Designing a helical minibinder against ribosomal protein uL23

A binder for this site on large ribosomal subunit protein uL23, from unclassified Mycoplasmatales, has to cover hydrophobic side chains while accommodating the lysines scattered among them. The surface spans strands, loops and the end of a helix, so both its shape and its polarity change along the way. All structures and binding outcomes here are computational predictions, with no measurement behind them.

Target sequence: MIIQKPILSEKSKLIHQNNNNVYSFYVLPSANKYQIKDALQKMFQVKIKKIRTSRQKPVLQKTKYLQKLPGKIYTKPSKKAFIELSSGQKLPNIFQE

Starting binder, 89 residues: SDEQREVVRNYKYEAEREIREYLEEVRENPSIELVEEILIEVEFLESFTEYMVKYLREKGSPQARELERLLREVRRAIEELIRILRRLQ

Backbone model:
Amino acid sequence: MIIQKPILSEKSKLIHQNNNNVYSFYVLPSANKYQIKDALQKMFQVKIKKIRTSRQKPVLQKTKYLQKLPGKIYTKPSKKAFIELSSGQKLPNIFQE
Amino acid sequence: SDEQREVVRNYKYEAEREIREYLEEVRENPSIELVEEILIEVEFLESFTEYMVKYLREKGSPQARELERLLREVRRAIEELIRILRRLQ
Repeated sequence: MIIQKPILSEKSKLIHQNNNNVYSFYVLPSANKYQIKDALQKMFQVKIKKIRTSRQKPVLQKTKYLQKLPGKIYTKPSKKAFIELSSGQKLPNIFQE
Repeated sequence: SDEQREVVRNYKYEAEREIREYLEEVRENPSIELVEEILIEVEFLESFTEYMVKYLREKGSPQARELERLLREVRRAIEELIRILRRLQ
């Protein structure tokens, strides 16, 4: 699936607070901006004004199910997508509430 | 809306297929490394399914129930993967 999960980092929370119509997702590294935009617009029935993508170096993945294996870490290539919705549209705020 | 219903149906179909394929792959060649990799992927699927459920509930969409059922299926798959991992350790 092109859209993998919303980004919950403190940096993403700060970006959202500064621009409350901006959201971030981890996406398939092979997906281009058009594929990501189309998937999100269809999935959430929103209009995306702006989209930016950023390739990520493999990062340490925090997992709730593998916590008993210290020193064993999963890293995965990923791409971040930052989307700005058209005015008057919202997605769920997953940082709280 | 008919479009949202189709998106939810396609998402559910793809997620169920991915779960089946992951579990089949683990059963064919069980290893600690493979199960750990797949468990992380299924945790991603759990996270996004939770987000979709939250979105659909906020819209008052009856499609939330479809994805709630999927979420339970994803969580059962996670439990199975954990059981397999414990047997390999």

The binder has three helices and meets the target mainly through the second. Each mutant is made from, and compared with, the baseline, meaning the best design up to that point.

With Q4M, the modelled interface deteriorates. The binder's Gln4, in helix 1, only grazes target Gln45, and the mutant cannot be placed reliably on the target. So marginal a contact does not explain the loss.

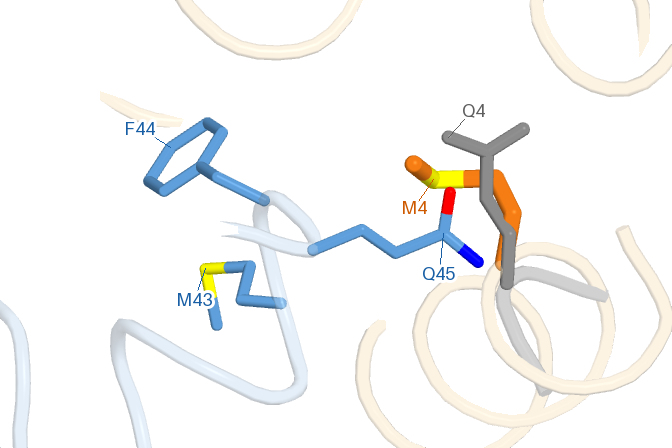
Q4M overlaid on the earlier pose near target Met43, Phe44 and Gln45, with the old side chain gray, the new one orange and target residues blue. The close-ups each come from a single predicted structure, whose polar contacts are dashed; the text follows the consensus of the predictions, so the two can differ.

F48D is computed to be unfavorable. In helix 2, binder Phe48 lies against target Ile3, Gln4, Lys5, Phe25, Met43 and Phe44. Aspartate gives no dependable binding mode, probably because it brings a short, charged side chain into a largely nonpolar patch.

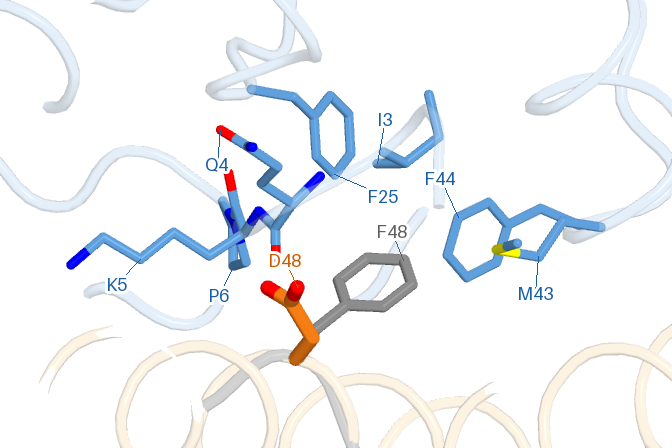
F48D overlaid on the earlier pose, among target Ile3, Lys5, Phe25, Met43 and Phe44.

The modelled interface also deteriorates with I78F. Binder Ile78 reaches from helix 3 to the target's loop residue Tyr65. The mutant's placement is uncertain, and a rigid ring may be too bulky here.

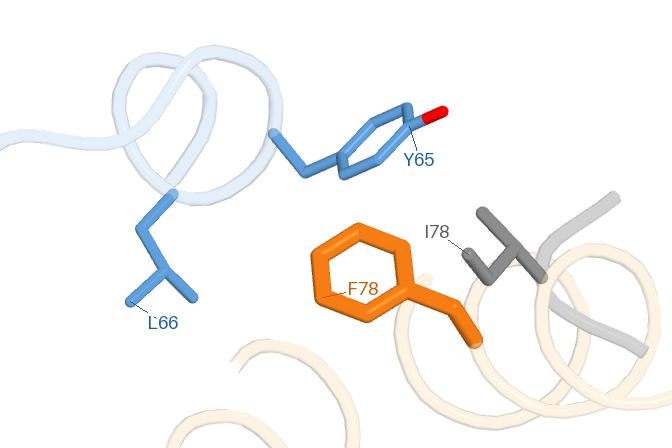
I78F beside target Tyr65 and Leu66.

E14Q leaves the modelled interface essentially unchanged. Glutamate and glutamine at this helix 1 position both rest against target Met1, which suggests that the contact does not need a charge. The baseline keeps Glu14.

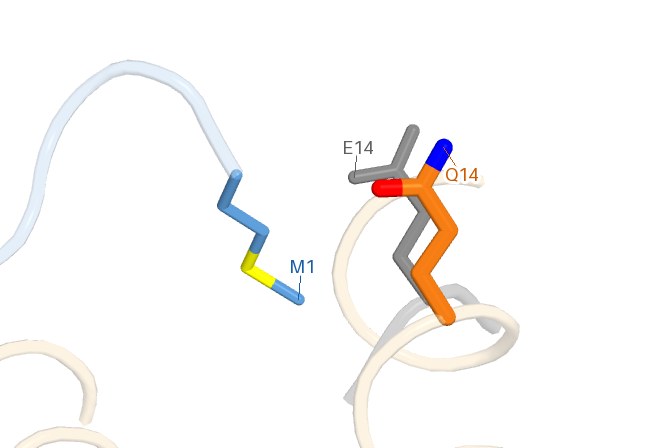
E14Q beside target Met1.

For L39W, the computed effect is unfavorable. Binder Leu39, in helix 2, meets the target loop at Leu66. Tryptophan is also hydrophobic but much larger, and may crowd the loop; the mutant has no well-defined pose.

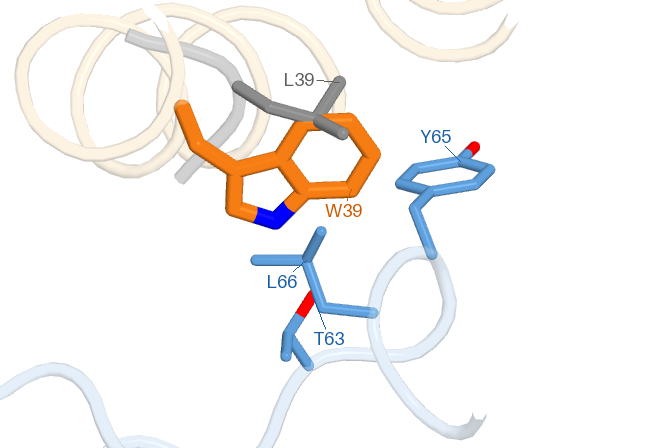
L39W overlaid on the earlier pose, near target Thr63, Tyr65 and Leu66.

K54F is computed to be roughly neutral. Binder Lys54, late in helix 2, touches target Pro92 and hydrogen-bonds to the backbone of Asn93. A phenylalanine side chain cannot make that bond, but the mutant's pose is too uncertain to show that the bond is dispensable. Lys54 stays.

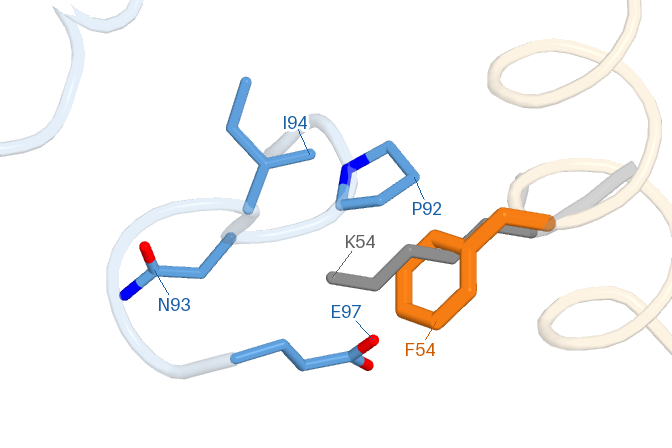
K54F near target Pro92, Asn93, Ile94 and Glu97.

Y11F makes the modelled interface deteriorate. Binder Tyr11 lies on target Met1 from helix 1, and removing its hydroxyl leaves no trustworthy pose. That packing contact alone does not explain why the hydroxyl should matter.

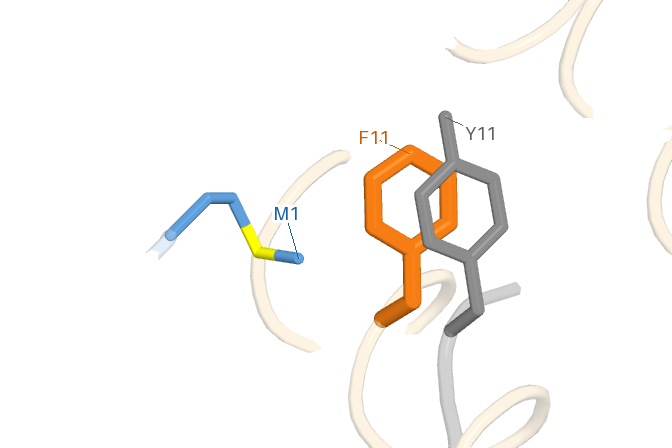
Y11F beside target Met1.

E43Y proves unfavorable in the computation. From helix 2, binder Glu43 hydrogen-bonds to target Thr63 and the Lys64 backbone while lying against Thr63 and Tyr65. The mutant cannot be positioned with confidence, plausibly because a phenol ring cannot reproduce the carboxylate's grip on this loop.

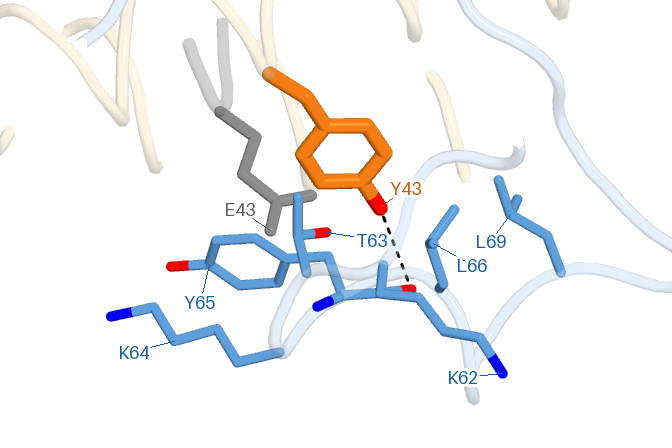
E43Y at the target loop containing Thr63, Lys64 and Tyr65.

After E46Q, the modelled interface deteriorates. One helical turn further on, binder Glu46 forms a salt bridge with target Lys64, and both hydrogen-bonds to and leans on Tyr65. Glutamine keeps the length but yields no reliable pose, which points to a role for the charge.

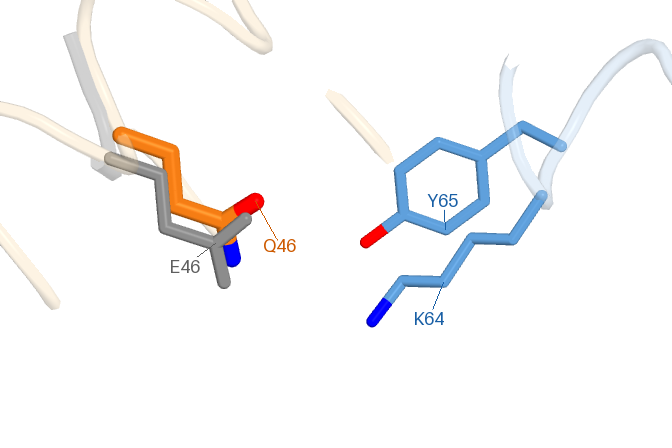
E46Q beside target Lys64 and Tyr65.

E14Y is computed to be unfavorable. The contact of binder Glu14 with target Met1 gives way to an unresolved binding mode. Since glutamine is tolerated, the ring's bulk or rigidity is a likelier cause than the lost charge.

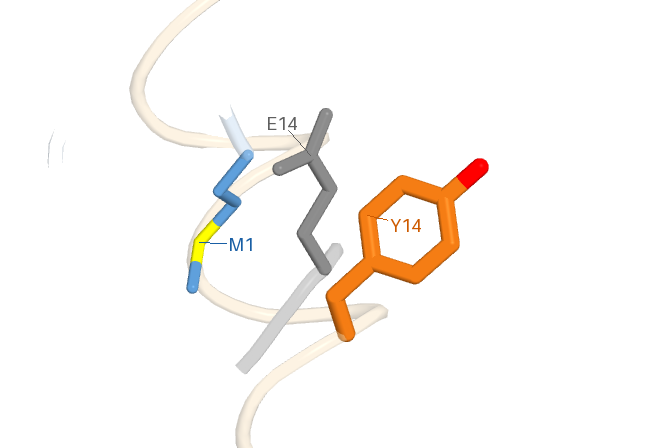
E14Y beside target Met1.

The computed result of E46D is unfavorable too, and its pose is doubtful. Aspartate keeps the charge but is one methylene shorter. Taken with E46Q, this suggests that engaging target Lys64 and Tyr65 takes both the charge and the reach of glutamate.

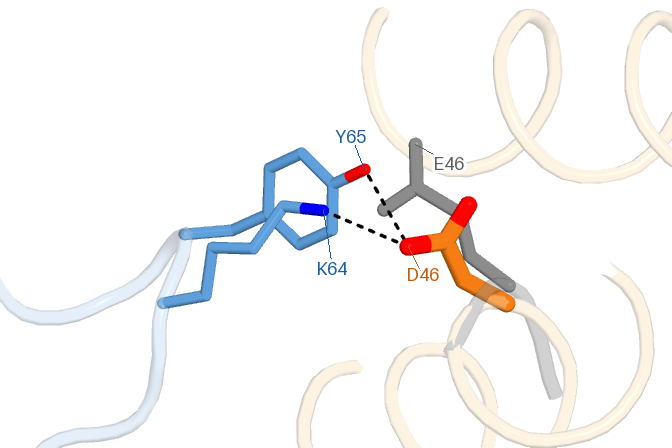
E46D beside target Lys64 and Tyr65.

With I32W, the modelled interface neither improves nor deteriorates appreciably. Binder Ile32, at the start of helix 2, just brushes target Lys72. Uncertain placement of the mutant leaves open whether tryptophan touches anything, and it is not adopted.

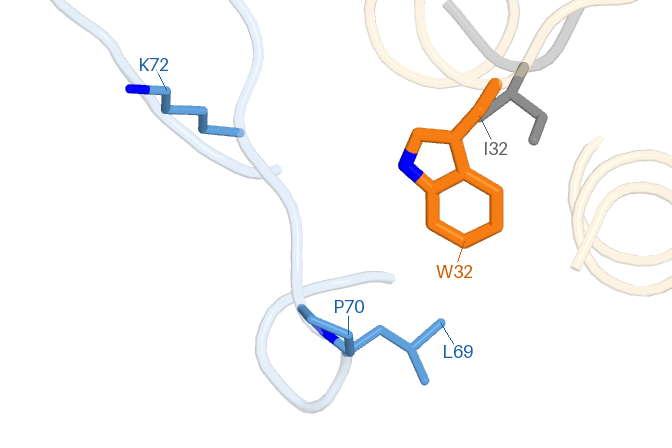
I32W near target Leu69, Pro70 and Lys72.

A15W causes the modelled interface to deteriorate. Binder Ala15, in helix 1, has only a faint contact with target Met1, and the mutant finds no convincing pose. There may be too little room for an indole.

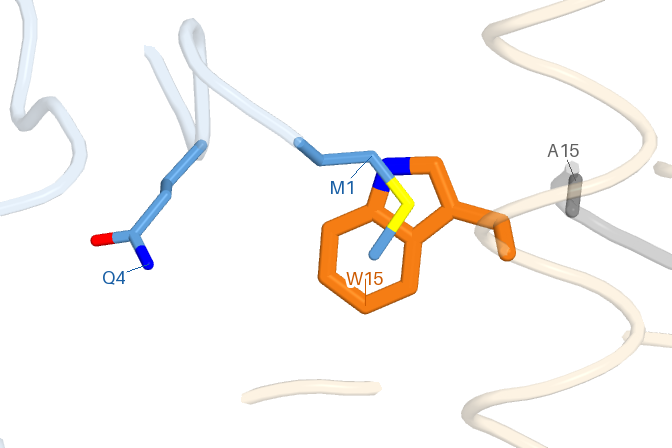
A15W near target Met1 and Gln4.

Y51V comes out as unfavorable in the computation. Binder Tyr51 extends from helix 2 to target Pro6, Phe25, Phe44, Pro92 and Ile94, and hydrogen-bonds to the Pro92 backbone. Valine has neither the reach nor the hydroxyl, which may be why the mutant cannot be docked with any certainty.

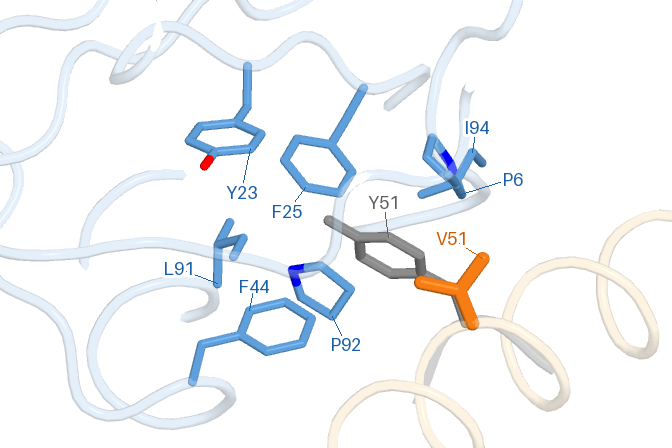
Y51V overlaid on the earlier pose, among target Pro6, Phe25, Phe44, Pro92 and Ile94.

With L39I, the modelled interface improves. Binder Leu39 touches only target Leu66, whereas isoleucine touches Tyr65 as well. Moving the branch point appears to fit this loop without the bulk of tryptophan. L39I becomes the baseline.

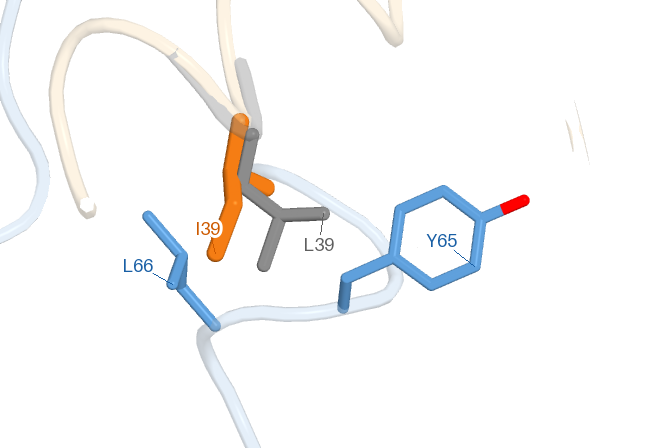
L39I beside target Tyr65 and Leu66.

Q89N makes little difference to the modelled interface. The binder's C-terminal Gln89 skims target Leu69, and the shorter asparagine makes no persistent contact. Elsewhere, binder Val7 loses touch with target Lys42, and binder Tyr55 with target Leu91, at no clear cost. The baseline retains Gln89.

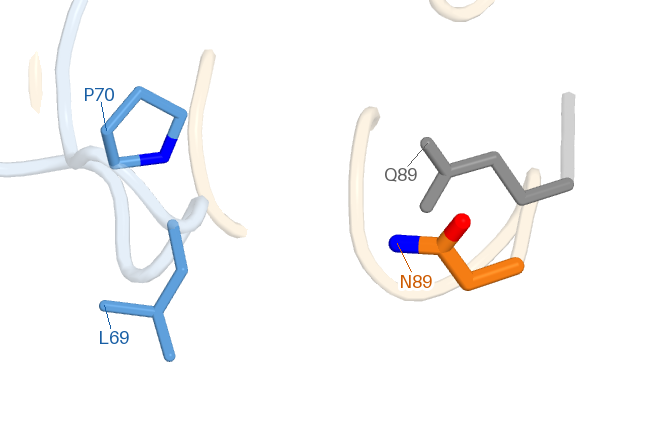
Q89N near target Leu69 and Pro70.

F44W is computed to be strongly favorable. The binder's Phe44, midway along helix 2, contacts only target Gln4 and Lys5. Tryptophan keeps both, spreads onto Tyr26, Val59, Gln61, Lys76 and Ser78, and hydrogen-bonds to Gln61. The indole seems to fill space over the target's strands that phenylalanine leaves empty, while supplying an NH donor.

Nearby, binder Ile40 gains a contact with target Gln61, and binder Glu36 regains the salt bridge to target Lys72 seen in the starting design. Binder Ile39 loses its contact with target Tyr65. The baseline is now L39I/F44W.

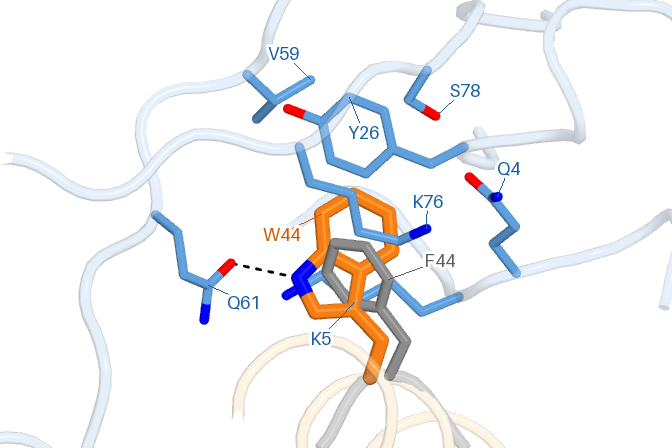
F44W among target Gln4, Lys5, Tyr26, Val59, Gln61, Lys76 and Ser78.

The modelled interface improves with F48M. In this baseline, binder Phe48 contacts target Ile3, Gln4, Lys5, Met43 and Phe44; methionine keeps all but Met43. The contacts therefore do not account for the gain. A flexible chain may settle more easily while remaining nonpolar, unlike aspartate. The baseline becomes L39I/F44W/F48M.

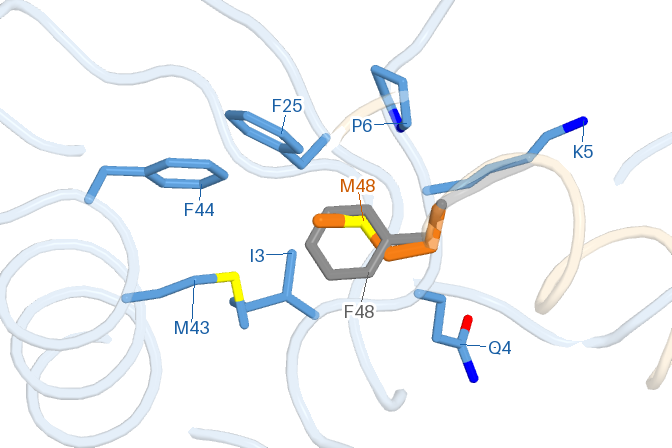
F48M among target Ile3, Gln4, Lys5, Phe25, Met43 and Phe44.

I39L, a return to the original residue, is computed to be about neutral. Both side chains now contact only target Leu66. Isoleucine's earlier advantage thus seems to depend on its surroundings, consistent with the loss of its Tyr65 contact after F44W. Ile39 is kept.

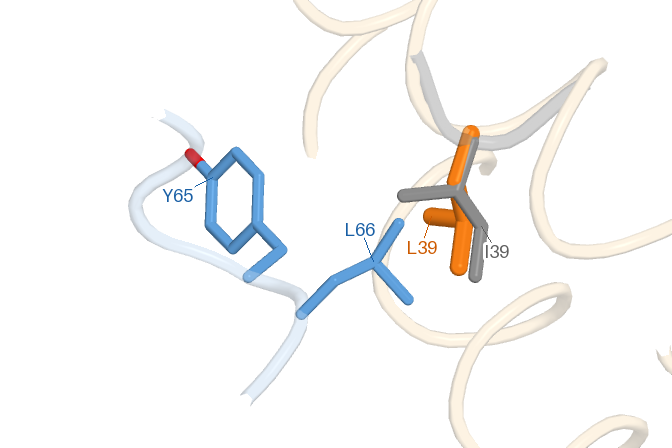
I39L beside target Tyr65 and Leu66.

The best design overall is L39I/F44W/F48M. Its modelled interface improves greatly on the starting one and is predicted with confidence.

Final binder: SDEQREVVRNYKYEAEREIREYLEEVRENPSIELVEEIIIEVEWLESMTEYMVKYLREKGSPQARELERLLREVRRAIEELIRILRRLQ

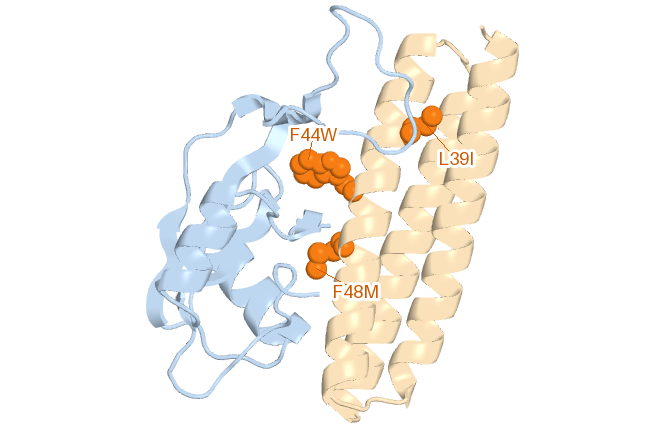
The final complex, with the target pale blue, the binder pale orange and side chains that differ from the start shown as orange spheres.

The predictions favor a binder whose second helix carries the interface. At binder position 44 they favor tryptophan, which covers the target's strands and bonds to Gln61. Position 48 suits a nonpolar side chain, with methionine ahead of phenylalanine when Trp44 is present. Position 51 suits tyrosine, which spans the hydrophobic patch and reaches the target's Pro92 backbone.

Along the target loop from Thr63 to Leu66, the models prefer glutamates at binder positions 43 and 46, isoleucine or leucine at 39, and isoleucine at 78. Near target Met1, they favor binder Tyr11, glutamate or glutamine at 14, and the small Ala15.

The predictions argue against aspartate at binder position 48, valine at 51, a shortened or neutralized Glu46, and the large aromatics tried at 14, 15, 39, 43 and 78. Q4M and Y11F are also best avoided, though the reasons are unclear. Added bulk is predicted to help where the target offers room and a polar partner, as it appears to at binder position 44.